# A nanobody against bacterial GDP-mannose pyrophosphatase

The target is GDP-mannose pyrophosphatase, a bacterial enzyme, and the binder is a nanobody of 125 residues.

Target sequence: MSDPLAETMLSTETVFNGRLLHVNRDTVRLPNGHETGREYIVHPGAVLVIPVLDDGRLVFERQFRYPLGKSFIELPAGKIDPKEDPLVTGQRELLEETGYTAREWQAVTQLHPCIGYSNEVIHVYLARGLQAGDHRRDEDETLEVFTLSLEEAMQKVMKGEITDAKTVIALFWADKLLQA

Starting nanobody: QVQLQESGGGLVQAGGSLRLSCAASGRTLFLQIMGWFRKAPGKEREFVAAILWFNGKIYYADSVKGRFAFSRDNAKNTVYLQMNSLKPEDTAVYYCVADDWIRPGIDDPSNYAYWGQGTQVTVSS

Structure prediction before any mutation:
């Protein structure tokens, strides 16, 4: 039958609708019959790409993240546009952010970055057969694009120099998939 | 790494139906595409149909579109090809195929690393 832990939505209200954040507050009924509030962020979903060069190095970005006031090392990622297939999102975001296209794609996993307060799903892809694209990276002038070997990246994870959750998770997946 | 086992072939009258199945086993976690090719005597291998695993999108060769229906059972790593309105020209050995990568050229047999042993479909006039 249904999940015995399921909560039933009784009502929903949009309490904030900004350019980035879309926040709802629901009244729900718990399995024990009690009612309570659930606040959460409605998110369109995102794609993260693990771009692997022919020599085995991975393509990364350095980006300033305003809420934390510092720059982070990240794998390329971006939001899914309305009605966009996640694979198409991955191809588009890789090109827009790094200037690369890729010939081969593999869906690796899906992950949920913040299940306590968001419905965001991040689709993780591995991409190979990278080629420099024709597009300029005008909108990426606030991004630094660089490469690390997988070993170098994993060392940075172990030393706390890479702490972005989606990037760390993806790197552990890459370490398992690319060891051969 | 990945083994593919076809079943469901046989002899059928023109206008009849058959259902092929293909079960994948082994290291199947990262399969991205499964599909079917066929080879008739004296002809090259011909693309029949394929499904992208992650989103379920299905592609058909023009020669079978509208007559064949591709489906899958994710829990069993199995795909099915329902073949309706069969014609003598559908007679061939049908091969289940799969690959760990999505590449341009879905109808190119060289893009598929894994091949089943094939199942014979014979359509009598």
């Amino acid at each position: 039958m249904s999940d015995p832990l399921a909560e039933t939505m009784l009502s929903t209200e949009t309490v904030f609708n900004g350019r980035l954040l879309h926040v709802n507050r629901d009244t729900v009924r718990l399995p024990n019959g009690h009612e309570t509030g659930r606040e959460y962020i409605v998110h369109p979903g995102a794609v993260l790409v693990i771009p692997v060069l022919d020599d085995g190095r991975l393509v990364f970005e350095r980006q300033f993240r305003y809420p934390l006031g510092k720059s982070f090392i990240e794998l390329p990622a971006g939001k899914i546009d309305p009605k966009e297939d996640p694979l198409v999102t991955g191809q588009r975001e890789l090109l827009e952010e790094t200037g690369y296209t890729a010939r081969e794609w593999q869906a690796v996993t899906q992950l949920h970055p913040c299940i306590g307060y968001s419905n965001e799903v991040i689709h993780v892809y591995l991409a190979r057969g990278l080629q420099a694209g024709d597009h300029r990276r005008d909108e990426d002038e606030t991004l630094e694009v660089f490469t690390l070997s997988l070993e170098e990246a994993m060392q940075k994870v172990m030393k706390g120099e890479i702490t972005d959750a989606k990037t760390v998770i993806a790197l552990f997946w890459a370490d398992k998939l690319l060891q051969a | 790494q990945v083994q593919l086992q076809e079943s469901g072939g046989g002899l059928v009258q023109a206008g009849g139906s058959l259902r092929l199945s293909c079960a994948a086993s082994g290291r199947t976690l990262f399969l991205q595409i499964m599909g079917w090719f066929r080879k008739a005597p004296g002809k090259e291998r011909e693309f029949v149909a394929a499904i992208l695993w992650f989103n379920g999108k299905i592609y058909y060769a023009d020669s079978v579109k509208g007559r064949f229906a591709f489906s899958r059972d994710n829990a069993k790593n199995t795909v099915y090809l329902q073949m309706n309105s069969l014609k003598p020209e559908d007679t061939a050995v049908y091969y289940c195929v799969a690959d760990d990568w999505i590449r341009p050229g879905i109808d190119d047999p060289s893009n598929y690393a894994y091949w089943g042993q094939g199942t014979q479909v014979t359509v009598s006039s």

The site centres on target strand residues A102 to A107, flanked by L126 and R128, with L87, Q91 and L177 in helices and D85 in a loop. Numbering is sequential along each chain and follows no antibody scheme.

All structures and binding changes here are computed by a model that predicts and rates each interface; none is measured. Each candidate is made from and compared with the reference, the best design so far. Substitutions are always in the binder.

## Candidate 1: W101F + A113D

In the binder's CDR3, W101 lies against target E104, W105, Q106, L126 and R128, while A113 has no lasting contact. The binder bearing W101F + A113D is predicted to stick less well than the reference. The model cannot place it reliably. Phenylalanine may cover the patch less fully than tryptophan, but the added charge could also be responsible.

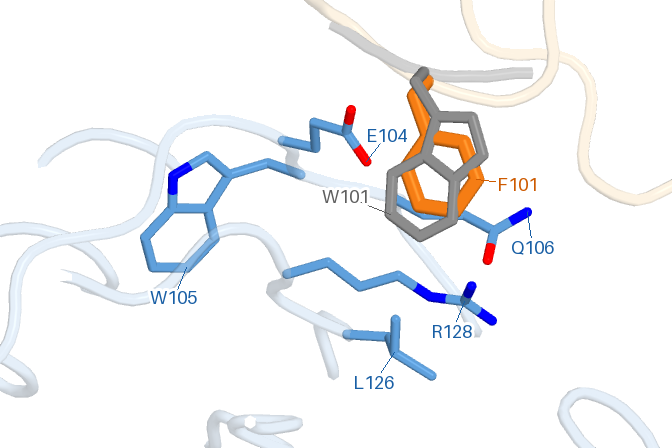
W101F beside target E104, W105, Q106, L126 and R128, with the old side chain gray, the new one orange and target residues blue. Dashes in these pictures mark polar contacts in a single prediction; the text goes by what most predictions agree on, which may be fewer bonds.

## Candidate 2: L52R

Binder L52, in CDR2, makes no consistent contact with the target. On a first look at the prediction, L52R seems to hurt binding. No dependable pose emerges, so contacts cannot explain why arginine does poorly in this setting.

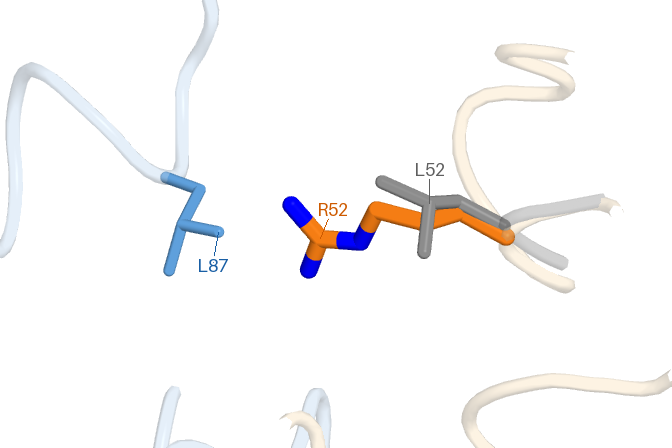
L52R near target L87, with the variant laid onto the earlier design's pose.

## Candidate 3: D100Y + P104I

In CDR3, D100 hydrogen-bonds to target Q106 through its backbone, and P104 only grazes target R103. Predicted affinity for the D100Y + P104I variant goes up sharply, and it becomes the reference.

Y100 keeps the backbone bond. I104 rests against target R103 and forms a backbone-to-backbone hydrogen bond with it, extending the pairing that binder I102 makes with target W105. Proline has no amide hydrogen to donate, so replacing it plausibly helps the loop pair with the strand, though the two substitutions are not tested separately. Elsewhere, binder F30 leaves target Q106, binder F54 leaves target L87, and binder R103 is no longer close to the like charge of target R128.

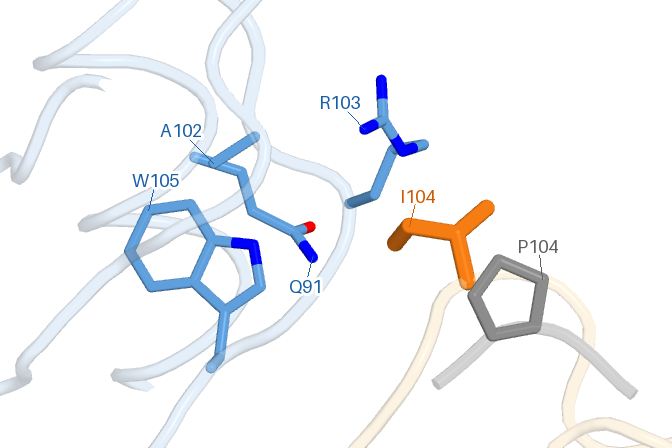
P104I with target Q91, A102, R103 and W105.

## Candidate 4: F54Q + Y100K

F54, in CDR2, now rests on target A107, and Y100 bonds through its backbone to target Q106. With F54Q + Y100K, the modelled hold on the target is looser. Both contacts survive, so they leave the decline unexplained.

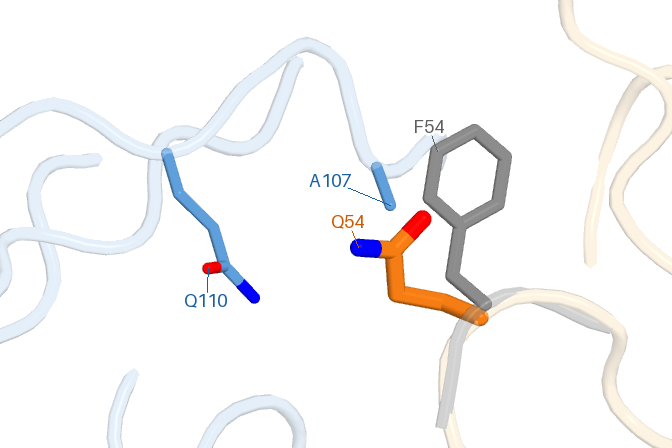
F54Q with target A107 and Q110.

## Candidate 5: F30I

The ring of F30, in CDR1, sits against target V108, W173 and L177. F30I undermines the predicted interaction. I30 finds no stable contact, probably because its shorter, branched side chain cannot reach across this hydrophobic patch, and nothing compensates.

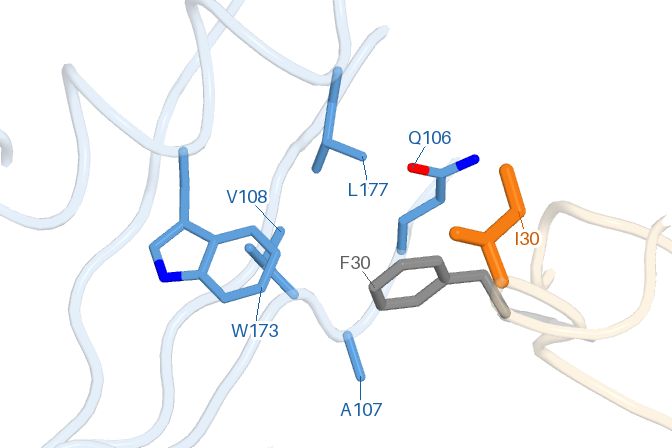
F30I with target Q106, A107, V108, W173 and L177.

## Candidate 6: F54Y + Y100H + W101G + I102P

F54 touches target A107, Y100 bonds to target Q106, and W101 covers its broad patch. I102 leans on target L87 while pairing with the backbone of target W105. The binder bearing all four substitutions is expected to stick far less well than the reference.

Its placement is uncertain. Glycine removes the indole and proline removes a backbone hydrogen-bond donor. Either could disrupt CDR3 docking, but neither is isolated here.

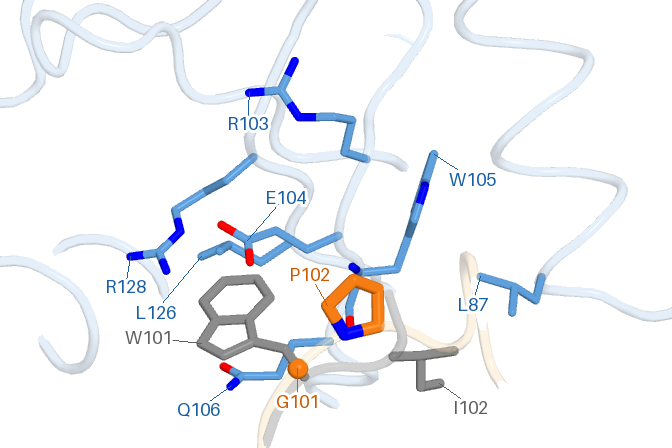
W101G and I102P, laid onto the earlier design's pose, with target L87, R103 to Q106, L126 and R128.

## Candidate 7: F30I + L52W

F30 contacts target V108, W173 and L177, while L52 just brushes target L87. In the prediction, F30I + L52W seems to hurt binding badly.

I30 now meets target Q106 and W52 rests on target L87. Binder F54 gains contact with target T109, and binder K57 forms a salt bridge with target D85. However, N55 loses its hydrogen bond to target D85, I102 leaves target L87, and I104 loses its backbone bond to target R103. The bulky tryptophan may displace CDR3, trading strand pairing for less useful contacts.

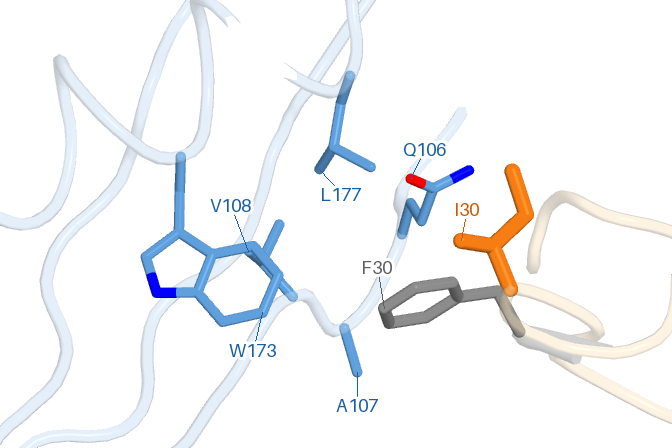
F30I with target Q106, A107, V108, W173 and L177.

## Candidate 8: F30N + L52R + W53L + F54A

F30 occupies the hydrophobic patch around target W173, L52 skims target L87, W53 has no regular partner, and F54 lies on target A107. Predicted affinity for this variant goes up, and all four substitutions enter the reference.

R52 forms a salt bridge with target D85 and lies against target L87, a pairing suited to arginine's charged tip and aliphatic stem. Binder K57 also bridges to D85, while N55 loses its hydrogen bond there. N30 and L53 have no persistent contacts, and A54 hardly reaches target A107.

The salt bridges may outweigh the lost aromatic packing. Since L52R alone ranks below the starting design, its value probably depends on smaller neighbours or the remodelled CDR3.

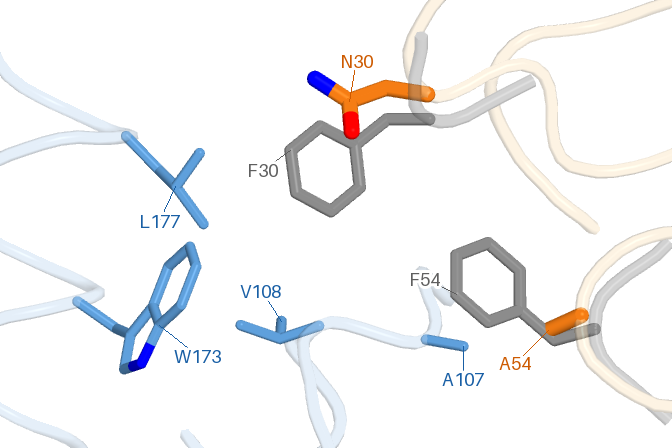
F30N and F54A with target A107, V108, W173 and L177.

## Candidate 9: N55D

N55, in CDR2, is now only in faint contact with target D85. With N55D, the computed hold on the target is tighter, and the substitution is carried forward.

D55 places a negative charge near target D85, which would ordinarily be unfavourable, so the contacts do not account for the gain. One untested possibility is that it helps organise the nearby positive side chains of binder R52 and K57.

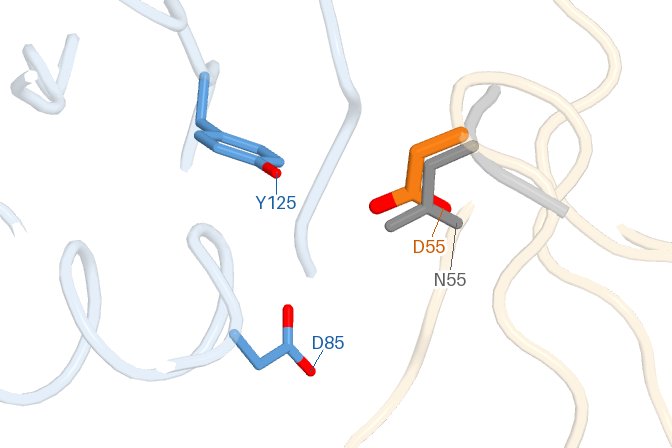
N55D with target D85 and Y125.

## Candidate 10: A54P + K57E

In CDR2, A54 grazes target A107 and K57 now rests against target D85. A54P + K57E undermines the modelled interaction. P54 sits more closely on A107, but E57 brings another negative charge toward D85. Repulsion, alongside the existing D55, is a likely cause, although proline could also strain the loop.

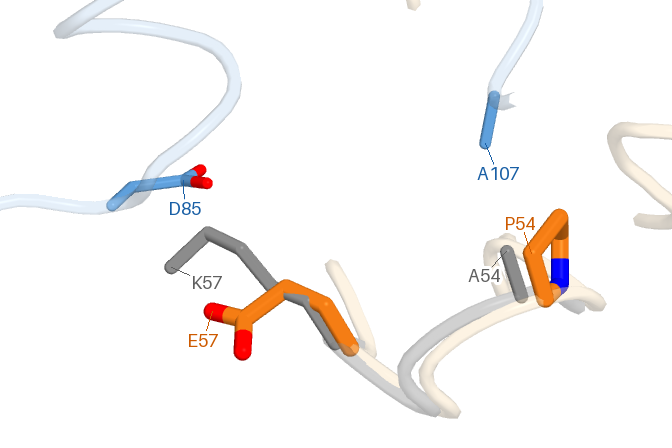
A54P and K57E with target D85 and A107.

## Candidate 11: Q32D + A54H + Y100E + R103K

Q32, in CDR1, fits against target Q106 and A107 and hydrogen-bonds to the A107 backbone. A54 brushes target A107, Y100 bonds to target Q106, and binder R103 forms a salt bridge with target E104. The binder bearing these substitutions is predicted to stick much less well than the reference.

The model settles on no clear arrangement. Aspartate is shorter than glutamine and lacks its side-chain hydrogen-bond donor, which may matter, but the blame cannot be divided.

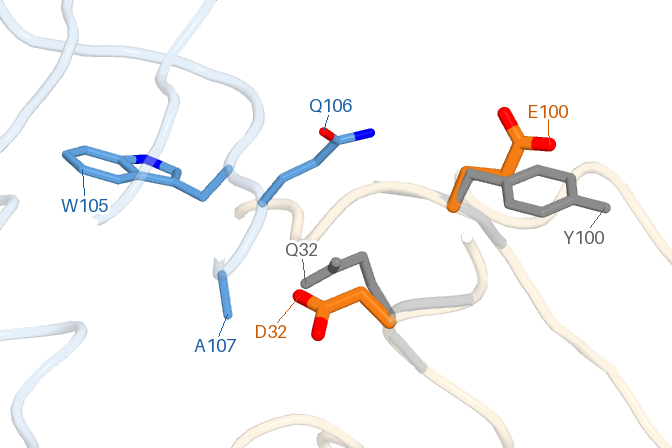
Q32D and Y100E, laid onto the earlier design's pose, with target W105, Q106 and A107.

## Candidate 12: N30A + R52Y + D55N + I102L

N30 lightly touches target L177. R52 bridges to target D85, with D55 nearby. R52 and I102 both contact target L87, and I102 pairs with target W105. Judging by the prediction, this combination seems to hurt binding severely.

No trustworthy pose results. Tyrosine cannot replace the salt bridge, D55N reverses an earlier gain, and leucine changes the shape presented to L87. Any of these might contribute.

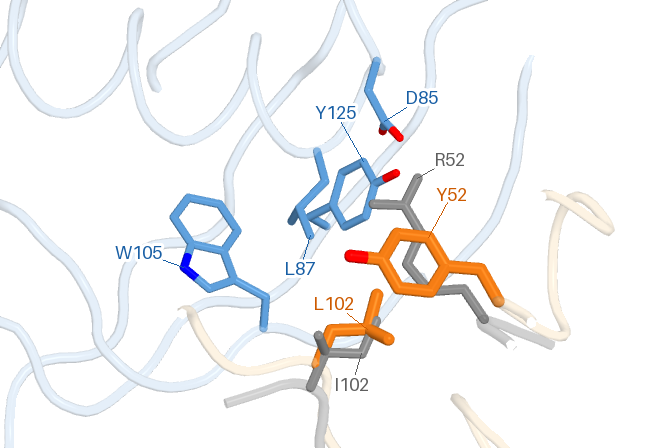
I102L and R52Y with target D85, L87, W105 and Y125.

## Candidate 13: R52L + L53S + W101F + I104A

R52 engages target D85 and L87, while L53 has no steady partner. W101 spans the patch from target E104 to R128, and I104 packs and pairs with target R103. Predicted affinity for this variant goes down steeply.

The binder cannot be positioned with confidence. Losing a positive charge while shrinking two interface side chains probably removes support from both CDR2 and CDR3.

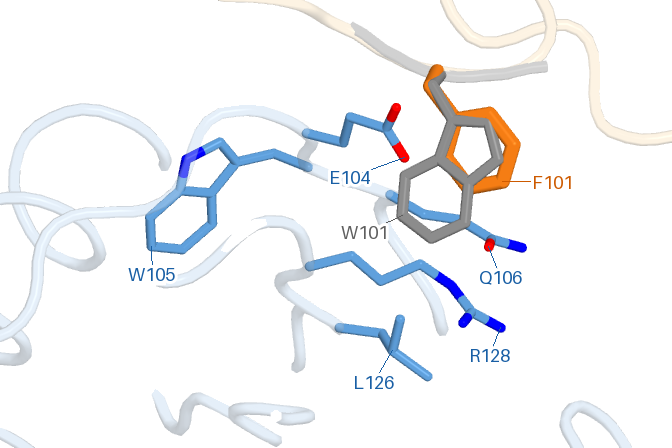
W101F with target E104, W105, Q106, L126 and R128.

## Candidate 14: Q32N + W101Y

Q32 bonds to the backbone of target A107, and both it and W101 lie against target Q106, with W101 reaching on to target L126 and R128. With Q32N + W101Y, the expected hold is far looser.

The pose is unresolved. Both substitutions preserve chemical class but reduce size, suggesting that reach or shape matters at one or both positions.

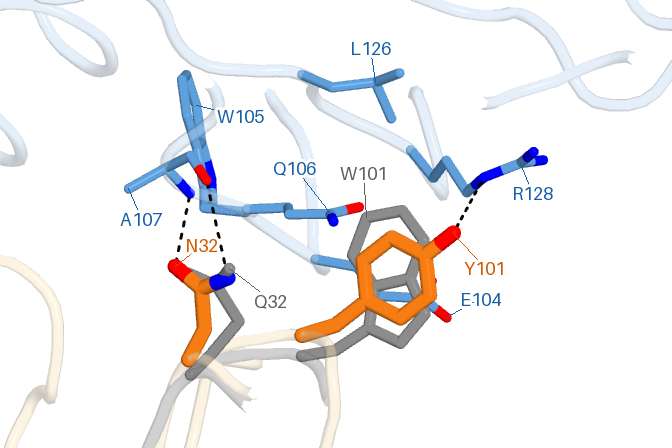
W101Y and Q32N with target E104 to A107, L126 and R128.

## Candidate 15: I102S

I102 presses its side chain against target L87 and pairs its backbone with target W105. I102S greatly undermines the predicted interaction, and no reliable complex is obtained. Serine can still make backbone hydrogen bonds, so the loss probably reflects isoleucine's hydrophobic packing or its preference for an extended conformation.

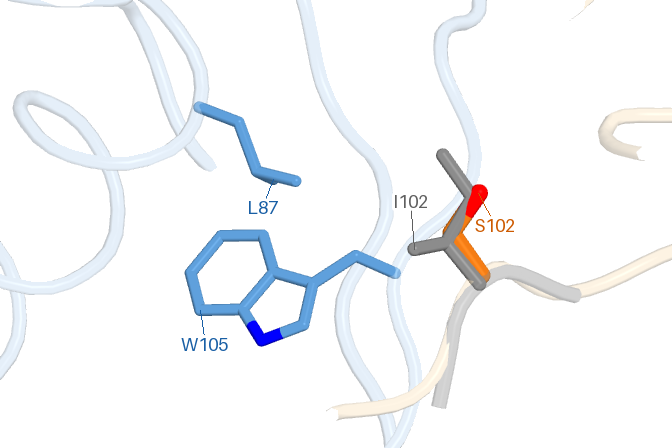
I102S with target L87 and W105.

## Candidate 16: Y100H

Y100 contacts target Q106 through a backbone hydrogen bond. The binder bearing Y100H is predicted to stick about as well as the reference, which keeps its tyrosine. H100 makes the same bond. The side chain is not directly involved, which may explain why another ring is tolerated.

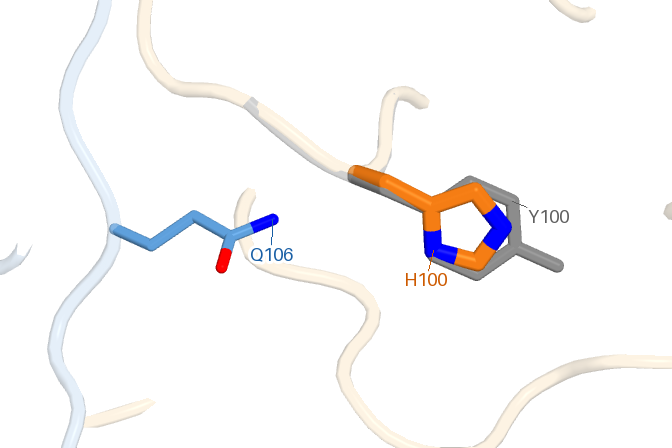
Y100H with target Q106.

## Candidate 17: Q32S

Q32 nestles against target Q106 and A107, hydrogen-bonding to the backbone of the latter. In the model, Q32S seems to hurt binding greatly.

S32 only skims target W105, Q106 and A107, and the hydrogen bond disappears. Binder I102 also loses contact with target L87. Glutamine's length and terminal amide probably help seat the binder, consistent with the poor results of the candidates carrying aspartate or asparagine here.

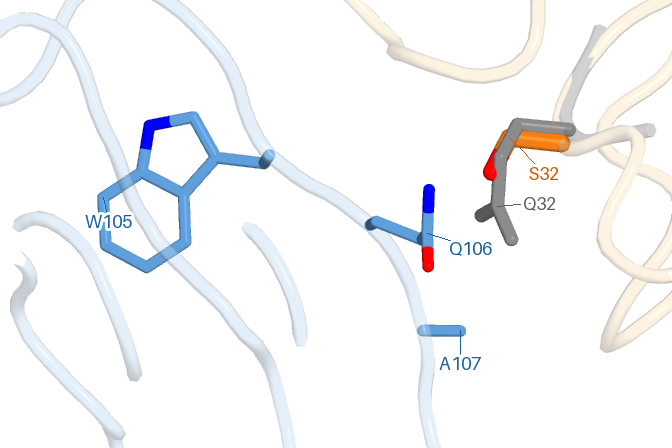
Q32S with target W105, Q106 and A107.

## Candidate 18: Q32N + R52T + A54P + Y100D

Q32 bonds to target A107, which A54 barely reaches. R52 engages target D85 and L87, and Y100 bonds to target Q106. Predicted affinity for this variant goes down sharply.

The model offers no convincing pose. A shorter amide at 32 and the loss of arginine at 52 are plausible causes, though neither is separated from the other changes.

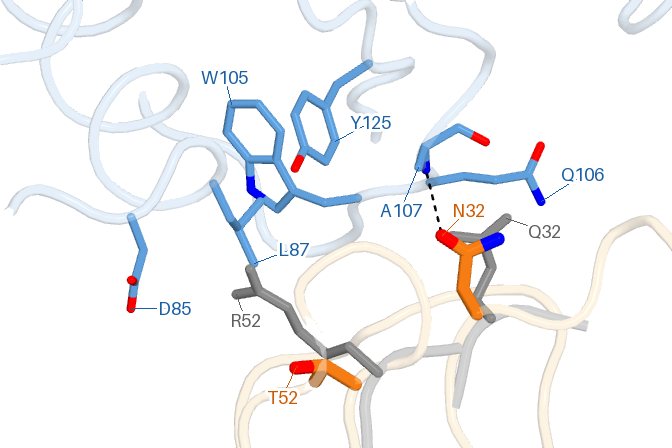
Q32N and R52T with target D85, L87, W105, Q106, A107 and Y125.

## The final design

The best design is candidate 9, which carries F30N + L52R + W53L + F54A + N55D + D100Y + P104I. It ranks far above the starting nanobody, and its interface is predicted with confidence.

Final sequence: QVQLQESGGGLVQAGGSLRLSCAASGRTLNLQIMGWFRKAPGKEREFVAAIRLADGKIYYADSVKGRFAFSRDNAKNTVYLQMNSLKPEDTAVYYCVADYWIRIGIDDPSNYAYWGQGTQVTVSS

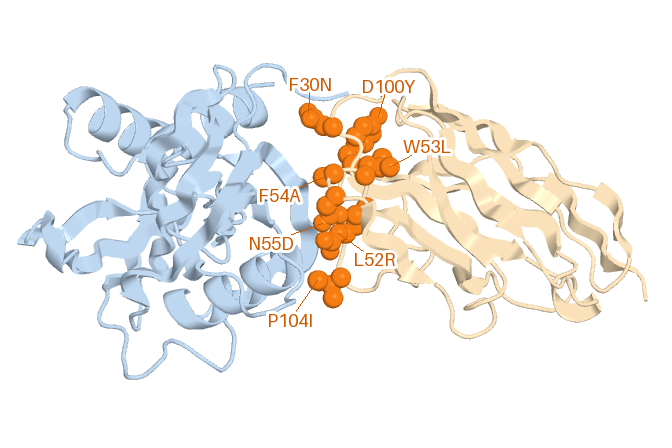
The whole final complex, with the target pale blue, the binder pale orange and side chains that differ from the start as orange spheres.

## What this target wants

The predictions favor a CDR3 that runs along the target strand, with binder positions 100, 102 and 104 bonding through their backbones to target Q106, W105 and R103. Tyrosine or histidine serves at 100. Isoleucine at 102 supplies packing against target L87, and the best designs have isoleucine in place of proline at 104. Binder R103 supplies a positive charge for target E104. Tryptophan is the safest choice at 101, although it is never replaced alone.

In CDR1, the predictions favor glutamine at 32, long enough to reach the backbone of target A107. In CDR2, they favor R52 and K57 facing target D85, in the context of the smaller L53 and A54, with D55 helping for reasons that remain unclear. Aromatic packing at 30 appears useful but dispensable when other changes compensate.

The changes to avoid on these predictions are shortening Q32 and making I102 small and polar. With less certainty, since each comes in combination, designs also fare poorly with a smaller residue at 101, tryptophan at 52 or glutamate at 57.